Substitutions in a minibinder modelled against a DUF3830 family protein

The target is a DUF3830 family protein, or possibly one domain of it, with the sequence: MKYIVLKAREIGELKARLLTDKAPETCAKFWEALPLQVSLSTWGDELYGTIPVDIGAENPREEFEIGDIAYWLQGSGFCILYGRTPASTSDKPRLISPGNPLAKIEGDVSVFKGLRGLKLTVEREEE

The starting design is a 64-residue minibinder: HERRARLIAELEFRLRVSAPEHRPTQVPRARAILRELERRGGEGMSDEEFFELRHAAIEILEEA

Predicted starting complex, target first:
């Protein structure tokens, strides 16, 4: 199991498990690019930001589950999904356009509620 | 539907005058919203959905 650590003053540290079973190439390319510092903007209960990783479509979908992290194809985005977005048609998070599954946060995602943006460090959890 | 088309055209204009170098994250997101409104705006979208998405795009473009 490969894990990443999300670090920011506002949230502390959260772990997320890479979804290598759902998107092996996406996870491999993302892993090789770590560590990253990402500036995220808020869009409903989504934080999103462009990362310098170019990844093609892999098992793409628009609807996700609370706690998912997705790679947003159209914007090369790192997207943390923690509730409804303006694109949602249910209580589930929904990207504005398709994205690949990337990771699942293990921990309390309510820490993201109410943020007006976030500067985040993403690292490999080695060991 | 003609009201929706006018509102979409206004959003497209705001996007066209935006400076992408100053908003590298926001402009792609606003453009994706515009694409969705164009794709669904006439037939597959309630007024509530349409105006919520349009409002979200405008807020992105107004945050400089």
């Amino acid at each position: 199991m490969k894990y990443i650590v999300l670090k920011a003053r506002e949230i502390g540290e959260l772990k997320a498990r890479l979804l290598t079973d759902k998107a092996p190439e996406t996870c491999a390319k993302f892993w090789e690019a770590l560590p990253l510092q990402v500036s995220l903007s808020t869009w409903g209960d989504e934080l999103y930001g462009t990362i310098p990783v170019d990844i093609g479509a892999e098992n793409p979908r628009e609807e996700f589950e609370i706690g998912d992290i997705a790679y947003w194809l159209q914007g090369s985005g790192f997207c943390i999904l923690y509730g409804r977005t303006p694109a949602s048609t249910s209580d589930k998070p929904r990207l504005i356009s398709p994205g690949n599954p990337l990771a699942k946060i293990e921990g309390d995602v309510s820490v993201f509620k109410g943020l007006r943006g976030l500067k985040l460090t993403v690292e490999r959890e080695e060991e | 539907h003609e009201r929706r088309a006018r509102l979409i055209a206004e959003l497209e204009f705001r996007l066209r005058v935006s400076a992408p170098e100053h908003r590298p994250t926001q402009v792609p997101r606003a453009r994706a919203i515009l694409r969705e409104l164009e794709r669904r705006g006439g037939e597959g979208m309630s007024d509530e959905e349409f105006f919520e998405l349009r409002h979200a795009a405008i807020e992105i473009l107004e945050e400089a």

All structures and effects described here come from computational prediction, and none has been measured.

The first step gives the binder methionine in place of Arg29 and serine in place of Glu63. Predicted affinity falls sharply. Arg29, in the second helix, lies against target Trp43, Tyr48, Trp72 and Ile96 and forms a salt bridge with target Glu46, while Glu63, in the tail, has no stable contact. Methionine keeps a long nonpolar chain but lacks the charge. This may contribute, although the variant cannot be placed reliably on the target.

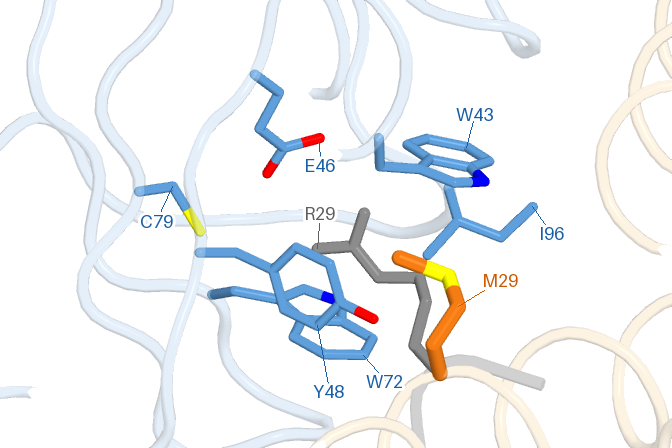
Methionine in place of Arg29, with target Trp43, Glu46, Tyr48, Trp72, Cys79 and Ile96; the old side chain is gray, the new one orange and the target's residues blue. These views use one predicted model apiece and draw its polar contacts as dashes; the text follows the consensus of the predictions, so the two can differ.

With tryptophan in place of Glu36 and tyrosine in place of Ile60, predicted affinity falls far below that of the starting design. The original residues rest on target Ile96 and Trp43, from the second and third helices respectively. Two large rings may crowd the interface, but no dependable complex emerges to show it.

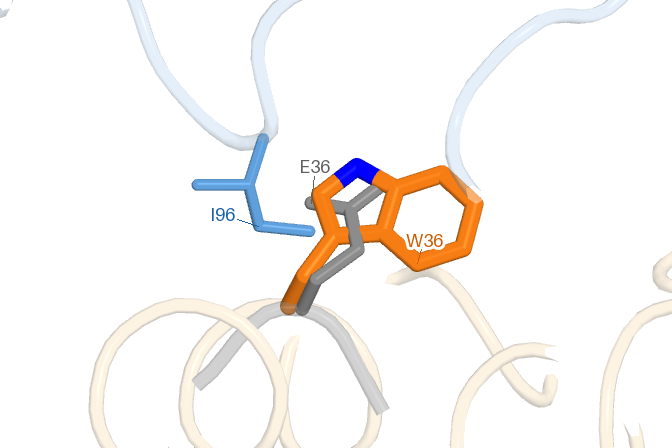
Tryptophan in place of Glu36, overlaid on the earlier pose, with target Ile96.

Next come glutamate in place of Pro24, serine in place of Thr25 and methionine in place of Arg29. The fall in predicted affinity is large. Pro24 only grazes target Thr50, and Thr25 leans on target Tyr48. The binding mode becomes uncertain, and the lost salt bridge cannot be separated from the two changes early in the helix.

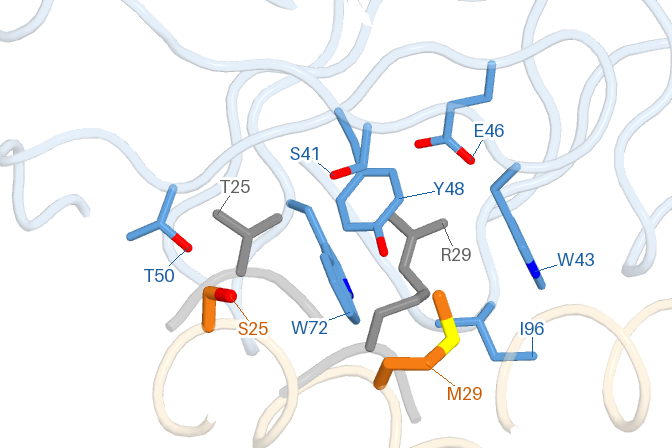
Methionine in place of Arg29 and serine in place of Thr25, with target residues including Trp43, Glu46 and Tyr48.

Glutamine in place of Arg29, paired with glycine in place of Ala56, makes predicted affinity fall. Glutamine is shorter than arginine and neutral, while glycine removes a third-helix methyl group that touches target Trp43 and Pro86. Either could matter, and the model finds no convincing arrangement.

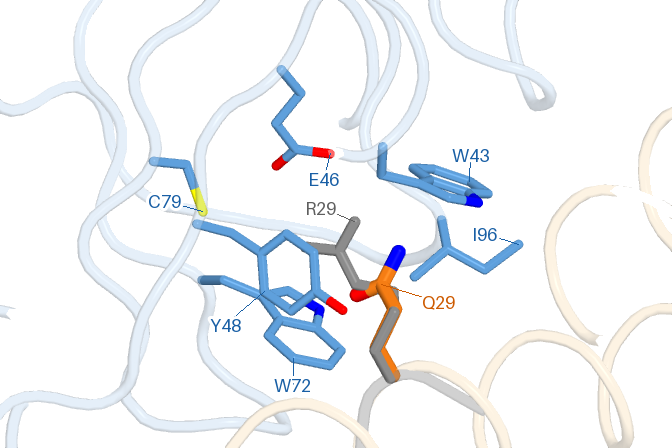
Glutamine in place of Arg29, with target residues including Trp43, Glu46 and Trp72.

The fifth step combines leucine in place of His22, glutamate in place of Arg35 and glycine in place of Ala56. Predicted affinity falls steeply. His22, in a loop, has no lasting contact, and Arg35 only brushes target Gln74. The charge reversal could affect the binder's own helix, but with the complex poorly defined, the contacts offer little explanation.

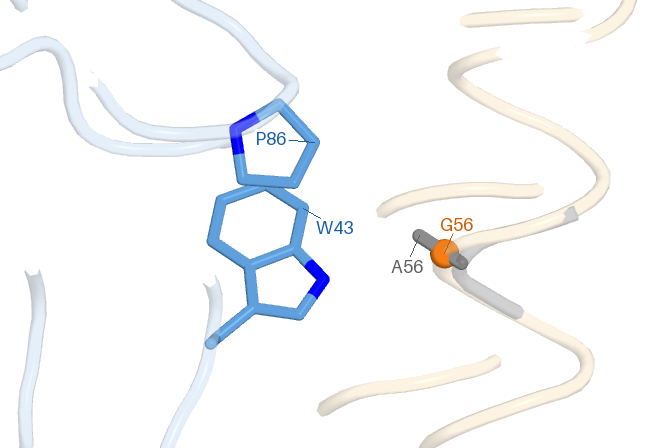
Glycine in place of Ala56, overlaid on the earlier pose, with target Trp43 and Pro86.

When the binder takes serine in place of Thr25, alanine in place of Pro28 and glycine in place of Ala56, predicted affinity rises sharply. Ser25 keeps the contact with target Tyr48 and adds Gly49. Ala28 settles against target Trp72, which the proline scarcely reached. The backbone of Gly56 hydrogen-bonds to target Trp43, and binder Arg23 gains a hydrogen bond to target Ser41. Smaller side chains plausibly let the helices sit closer, and removing proline may regularize the second helix. The gain belongs to the set, since Ser25 and Gly56 also appeared in weaker variants. All three are carried forward in the new running best.

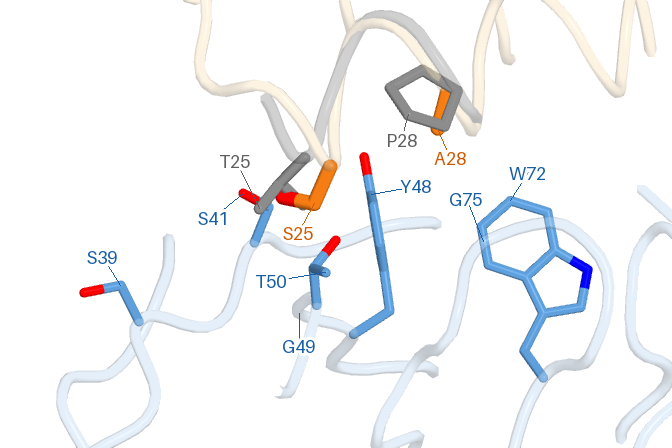
Serine in place of Thr25 and alanine in place of Pro28, with target residues including Tyr48, Gly49 and Trp72.

Valine in place of both Ala57 and Ile60 follows, and predicted affinity rises. Val57 has no consistent contact, and Val60 touches target Trp43 and Tyr48 only lightly. The new interactions lie elsewhere: binder Glu59 meets target Trp43 and hydrogen-bonds to the backbone of Gly44, and binder Arg23 rests on target Ser39. The benefit therefore seems indirect, perhaps a reseating of the third helix. Both valines join the running best.

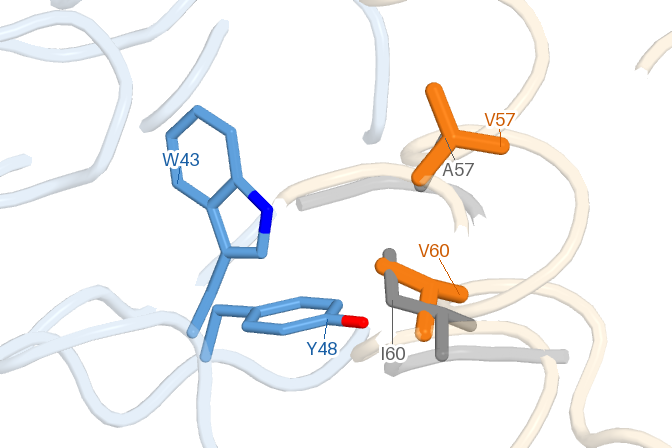
Valine in place of Ile60 and Ala57, with target Trp43 and Tyr48.

Methionine in place of Arg29, now with alanine in place of Glu52, makes predicted affinity fall far below the running best. Glu52, in the third helix, lies at the fringe near target Arg84 and Pro86. Both substitutions remove a charge that complements a nearby target residue, a possible cause that the uncertain pose leaves untested.

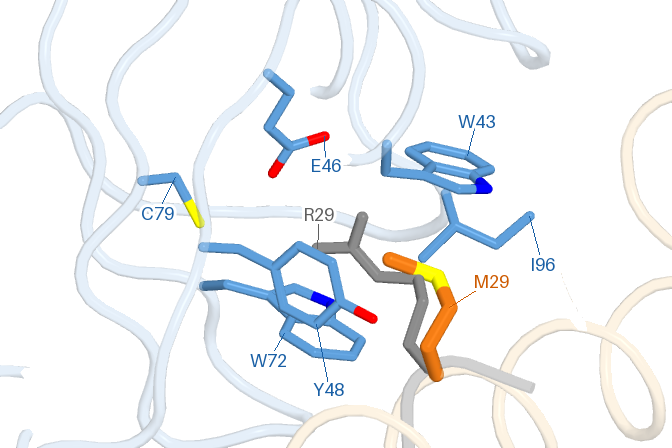
Methionine in place of Arg29, with target residues including Glu46, Tyr48 and Trp72.

The ninth step introduces glutamate in place of Gln26, isoleucine in place of Glu59 and alanine in place of Val60. A large fall in predicted affinity results. Glu26 stays against target Ser41 and adds a hydrogen bond to it, and Ala60 remains as marginal as the valine. Ile59, however, loses both the contact with target Trp43 and the bond to the Gly44 backbone, which a hydrocarbon side chain cannot make. That loss is the likeliest explanation.

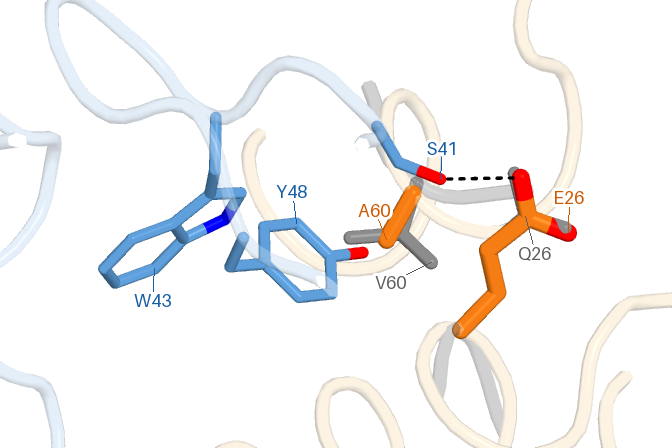
Glutamate in place of Gln26 and alanine in place of Val60, with target Ser41, Trp43 and Tyr48.

With leucine in place of Arg29 and serine in place of Glu52, predicted affinity falls heavily. No trustworthy complex is obtained. Short, branched leucine may follow the target's aromatic surface less well than arginine, and the charges facing target Glu46 and Arg84 are both gone.

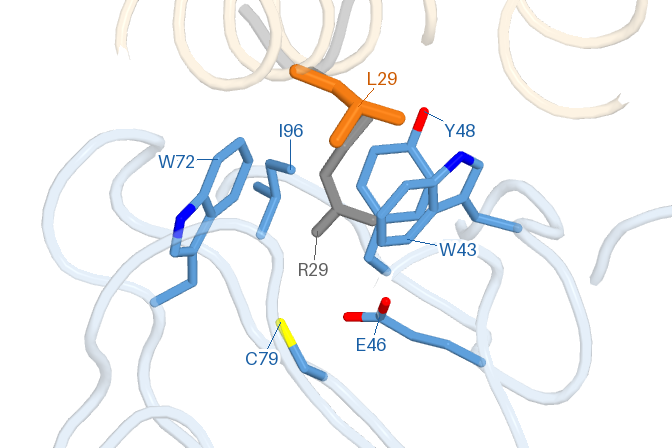
Leucine in place of Arg29, with target residues including Trp43, Glu46 and Trp72.

Leucine in place of Ser25, tyrosine in place of Ala32 and leucine in place of Arg35 together make predicted affinity fall sharply. Ser25 fits against target Tyr48 and Gly49, and Ala32 against target Trp72 and Ile96. Enlarging both could push the second helix away, though the variant's position is unresolved.

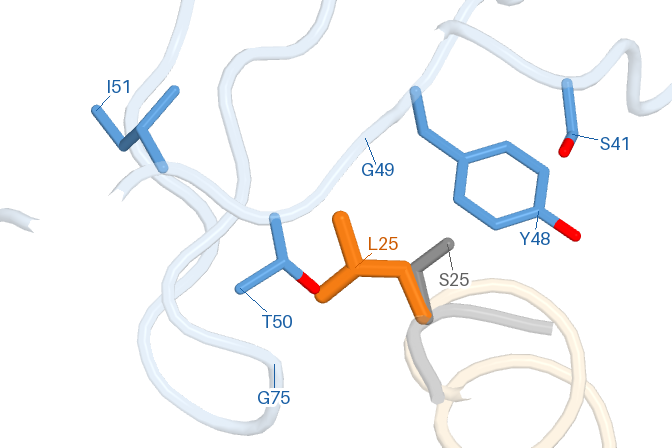
Leucine in place of Ser25, overlaid on the earlier pose, with target residues including Tyr48, Gly49 and Thr50.

The twelfth step puts phenylalanine in place of Gln26, aspartate in place of Glu36 and methionine in place of Leu53. Predicted affinity falls a long way. The original residues contact target Ser41, Ile96 and the patch of Trp43, Pro86 and Ala87, respectively. Lost polarity, shorter reach and altered shape are all candidate causes, and the model is too unsure of the complex to distinguish them.

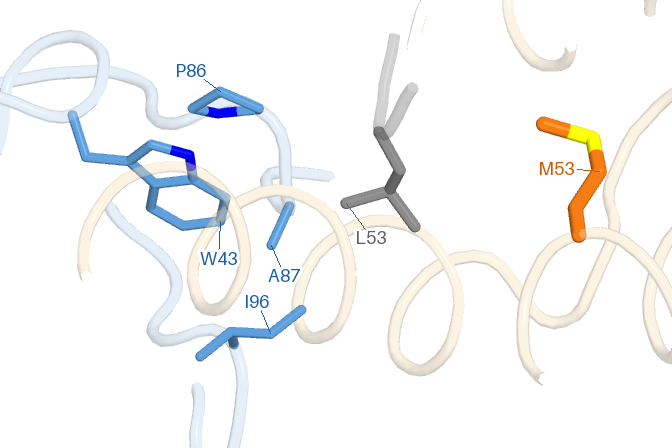
Methionine in place of Leu53, overlaid on the earlier pose, with target Trp43, Pro86, Ala87 and Ile96.

For histidine in place of Arg29 with isoleucine in place of Leu53, the fall in predicted affinity is large. Histidine is shorter than arginine and mostly neutral, and isoleucine branches closer to the backbone than leucine. Both may fit poorly around target Trp43, although no clear binding mode is found.

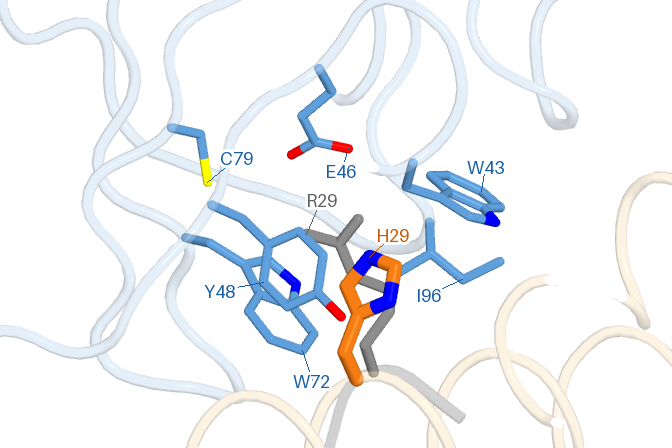
Histidine in place of Arg29, with target residues including Trp43, Glu46 and Tyr48.

The next step brings leucine in place of both Arg23 and Ala32, and arginine in place of Glu52. Predicted affinity falls. Leu23 gives up the hydrogen bond to target Ser41. Leu32 keeps target Trp72 and Ile96 and adds Gln74. Arg52 bonds to the backbone of target Pro86 and Ser88, but brings its positive charge close to target Arg84. Meanwhile binder Glu36 leaves target Ile96, and binder Leu53 leaves target Trp43 and Ala87. The new contacts, including hydrogen bonds from binder Gln26 and Glu63, apparently do not offset the repulsion and lost packing.

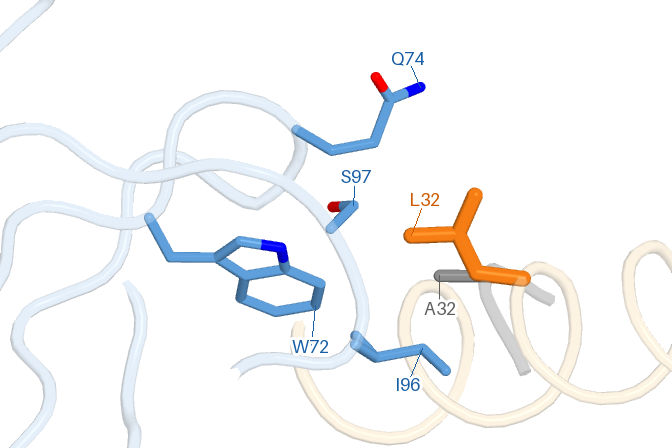
Leucine in place of Ala32, with target Trp72, Gln74, Ile96 and Ser97.

With methionine in place of Arg29, threonine in place of Ile33 and serine in place of Glu63, predicted affinity is essentially unchanged. Met29 covers the same four target residues as arginine, without the salt bridge, and Thr33 still meets target Trp43 and Ile96. Ser63 loses the glutamate's contact with target Ser41 and its bond to the Thr42 backbone. Binder Gln26 gains a hydrogen bond to target Ser41, while binder Leu53 parts from target Trp43. The salt bridge thus appears dispensable in this setting, so its loss alone cannot account for the earlier methionine results. The running best is retained.

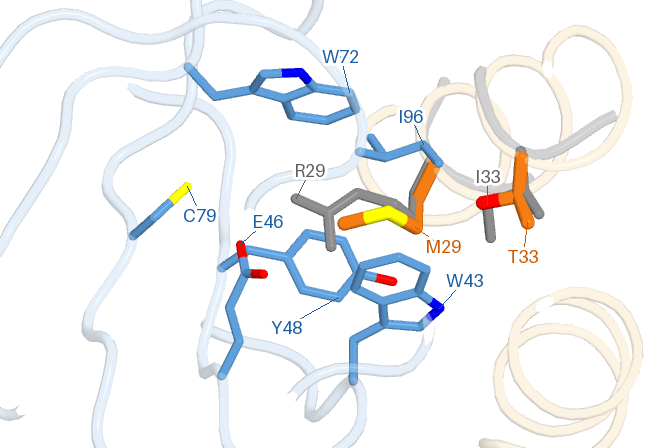
Methionine in place of Arg29 and threonine in place of Ile33, with target residues including Trp43, Glu46 and Ile96.

Isoleucine in place of Ala32, histidine in place of Arg35 and methionine in place of Gly56 make predicted affinity fall steeply. The variant cannot be docked with confidence. A long side chain at position 56 could block the backbone's approach to target Trp43, while isoleucine adds bulk against target Trp72 and Ile96.

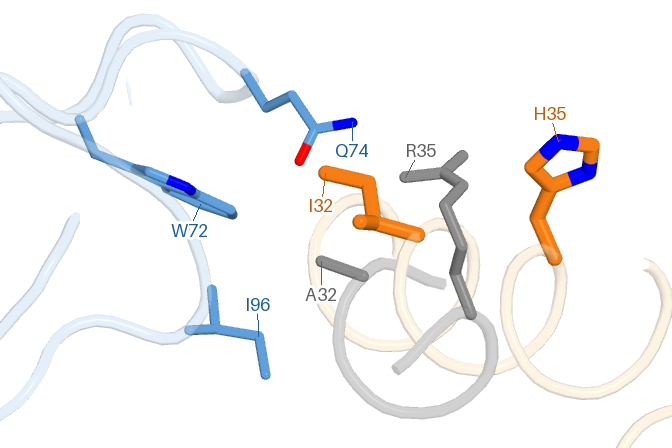
Isoleucine in place of Ala32 and histidine in place of Arg35, with target Trp72, Gln74 and Ile96.

Another step has tyrosine in place of Ala28, aspartate in place of Glu52 and glutamine in place of Leu53. Predicted affinity falls greatly. Tyrosine may not fit where alanine meets target Trp72, and glutamine sets a polar amide on the largely nonpolar patch around target Pro86. Neither idea can be checked against the ill-defined complex.

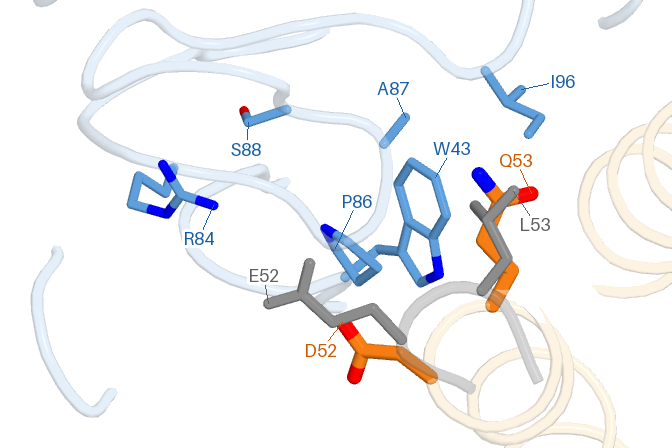
Glutamine in place of Leu53 and aspartate in place of Glu52, with target residues including Trp43, Arg84 and Pro86.

Phenylalanine in place of both Ala32 and Leu53 produces a large fall in predicted affinity. Both sites face hydrophobic target residues, including Trp72 and Trp43 respectively, yet no reliable pose results. Rigid rings may be the wrong size or shape despite their suitable chemistry.

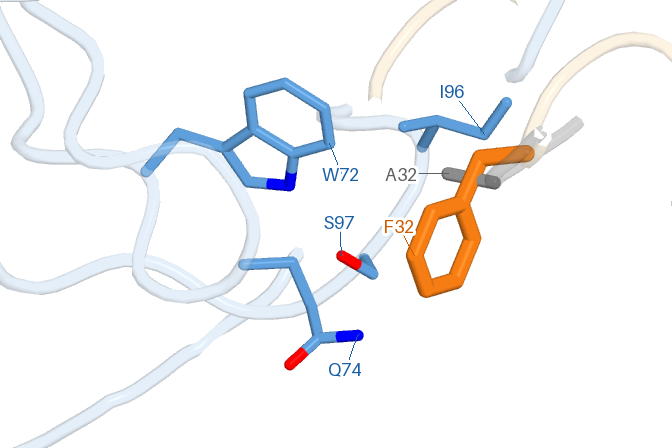
Phenylalanine in place of Ala32, with target Trp72, Gln74, Ile96 and Ser97.

With methionine in place of Ile33, isoleucine in place of Glu36 and asparagine in place of Glu63, predicted affinity falls sharply. Met33 and Ile36 keep their target partners, but Asn63 only skims target Thr42 and Arg116 and loses the backbone hydrogen bond. Serine lost that bond without a net penalty, so the better clue may lie elsewhere: binder Ala32 separates from target Trp72, and binder Leu53 from target Trp43 and Ala87, suggesting that both helices shift.

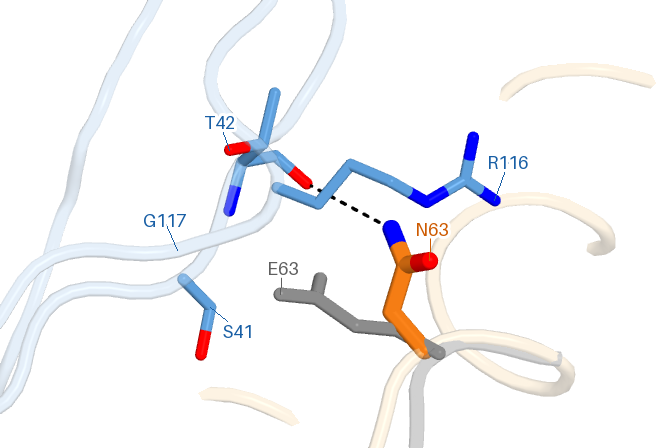
Asparagine in place of Glu63, with target Ser41, Thr42, Arg116 and Gly117.

The best design overall comes from the seventh step and carries Ser25, Ala28, Gly56, Val57 and Val60. Its modelled interface is confident, and its predicted affinity is far above that of the start. Its sequence is: HERRARLIAELEFRLRVSAPEHRPSQVARARAILRELERRGGEGMSDEEFFELRHGVIEVLEEA

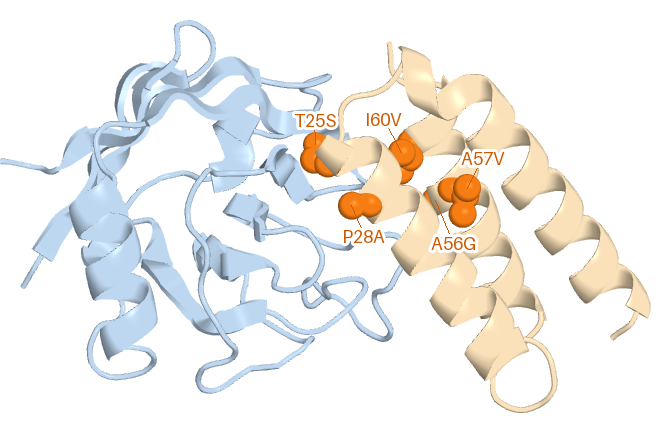
The final complex, with the target in pale blue, the binder in pale orange and the side chains that differ from the start as orange spheres.

The predictions favor two helices seated closely on target Trp43, Tyr48, Trp72 and Ile96. Binder position 29 spans all four and suits a long, flexible side chain, preferably arginine, which also pairs with target Glu46; methionine matches it in only one combination. Small residues are favored around it: serine at 25, alanine at 28 and 32, and glycine at 56, whose backbone bonds to target Trp43. Binder Ile33 and Glu36 cover target Ile96, and binder Leu53 fills the patch formed by target Trp43, Pro86 and Ala87. Along the target's stretch from Ser39 to Gly44, the predictions favor polar side chains at binder positions 23, 26, 59 and 63, including glutamates that can reach the backbone.

The predictions disfavor bulk at the small positions, replacement of Leu53, hydrophobic residues at 23 or 59, and a positive charge at 52 beside target Arg84. Because every step changes several residues, these preferences are inferred from combinations and are not established for any single substitution.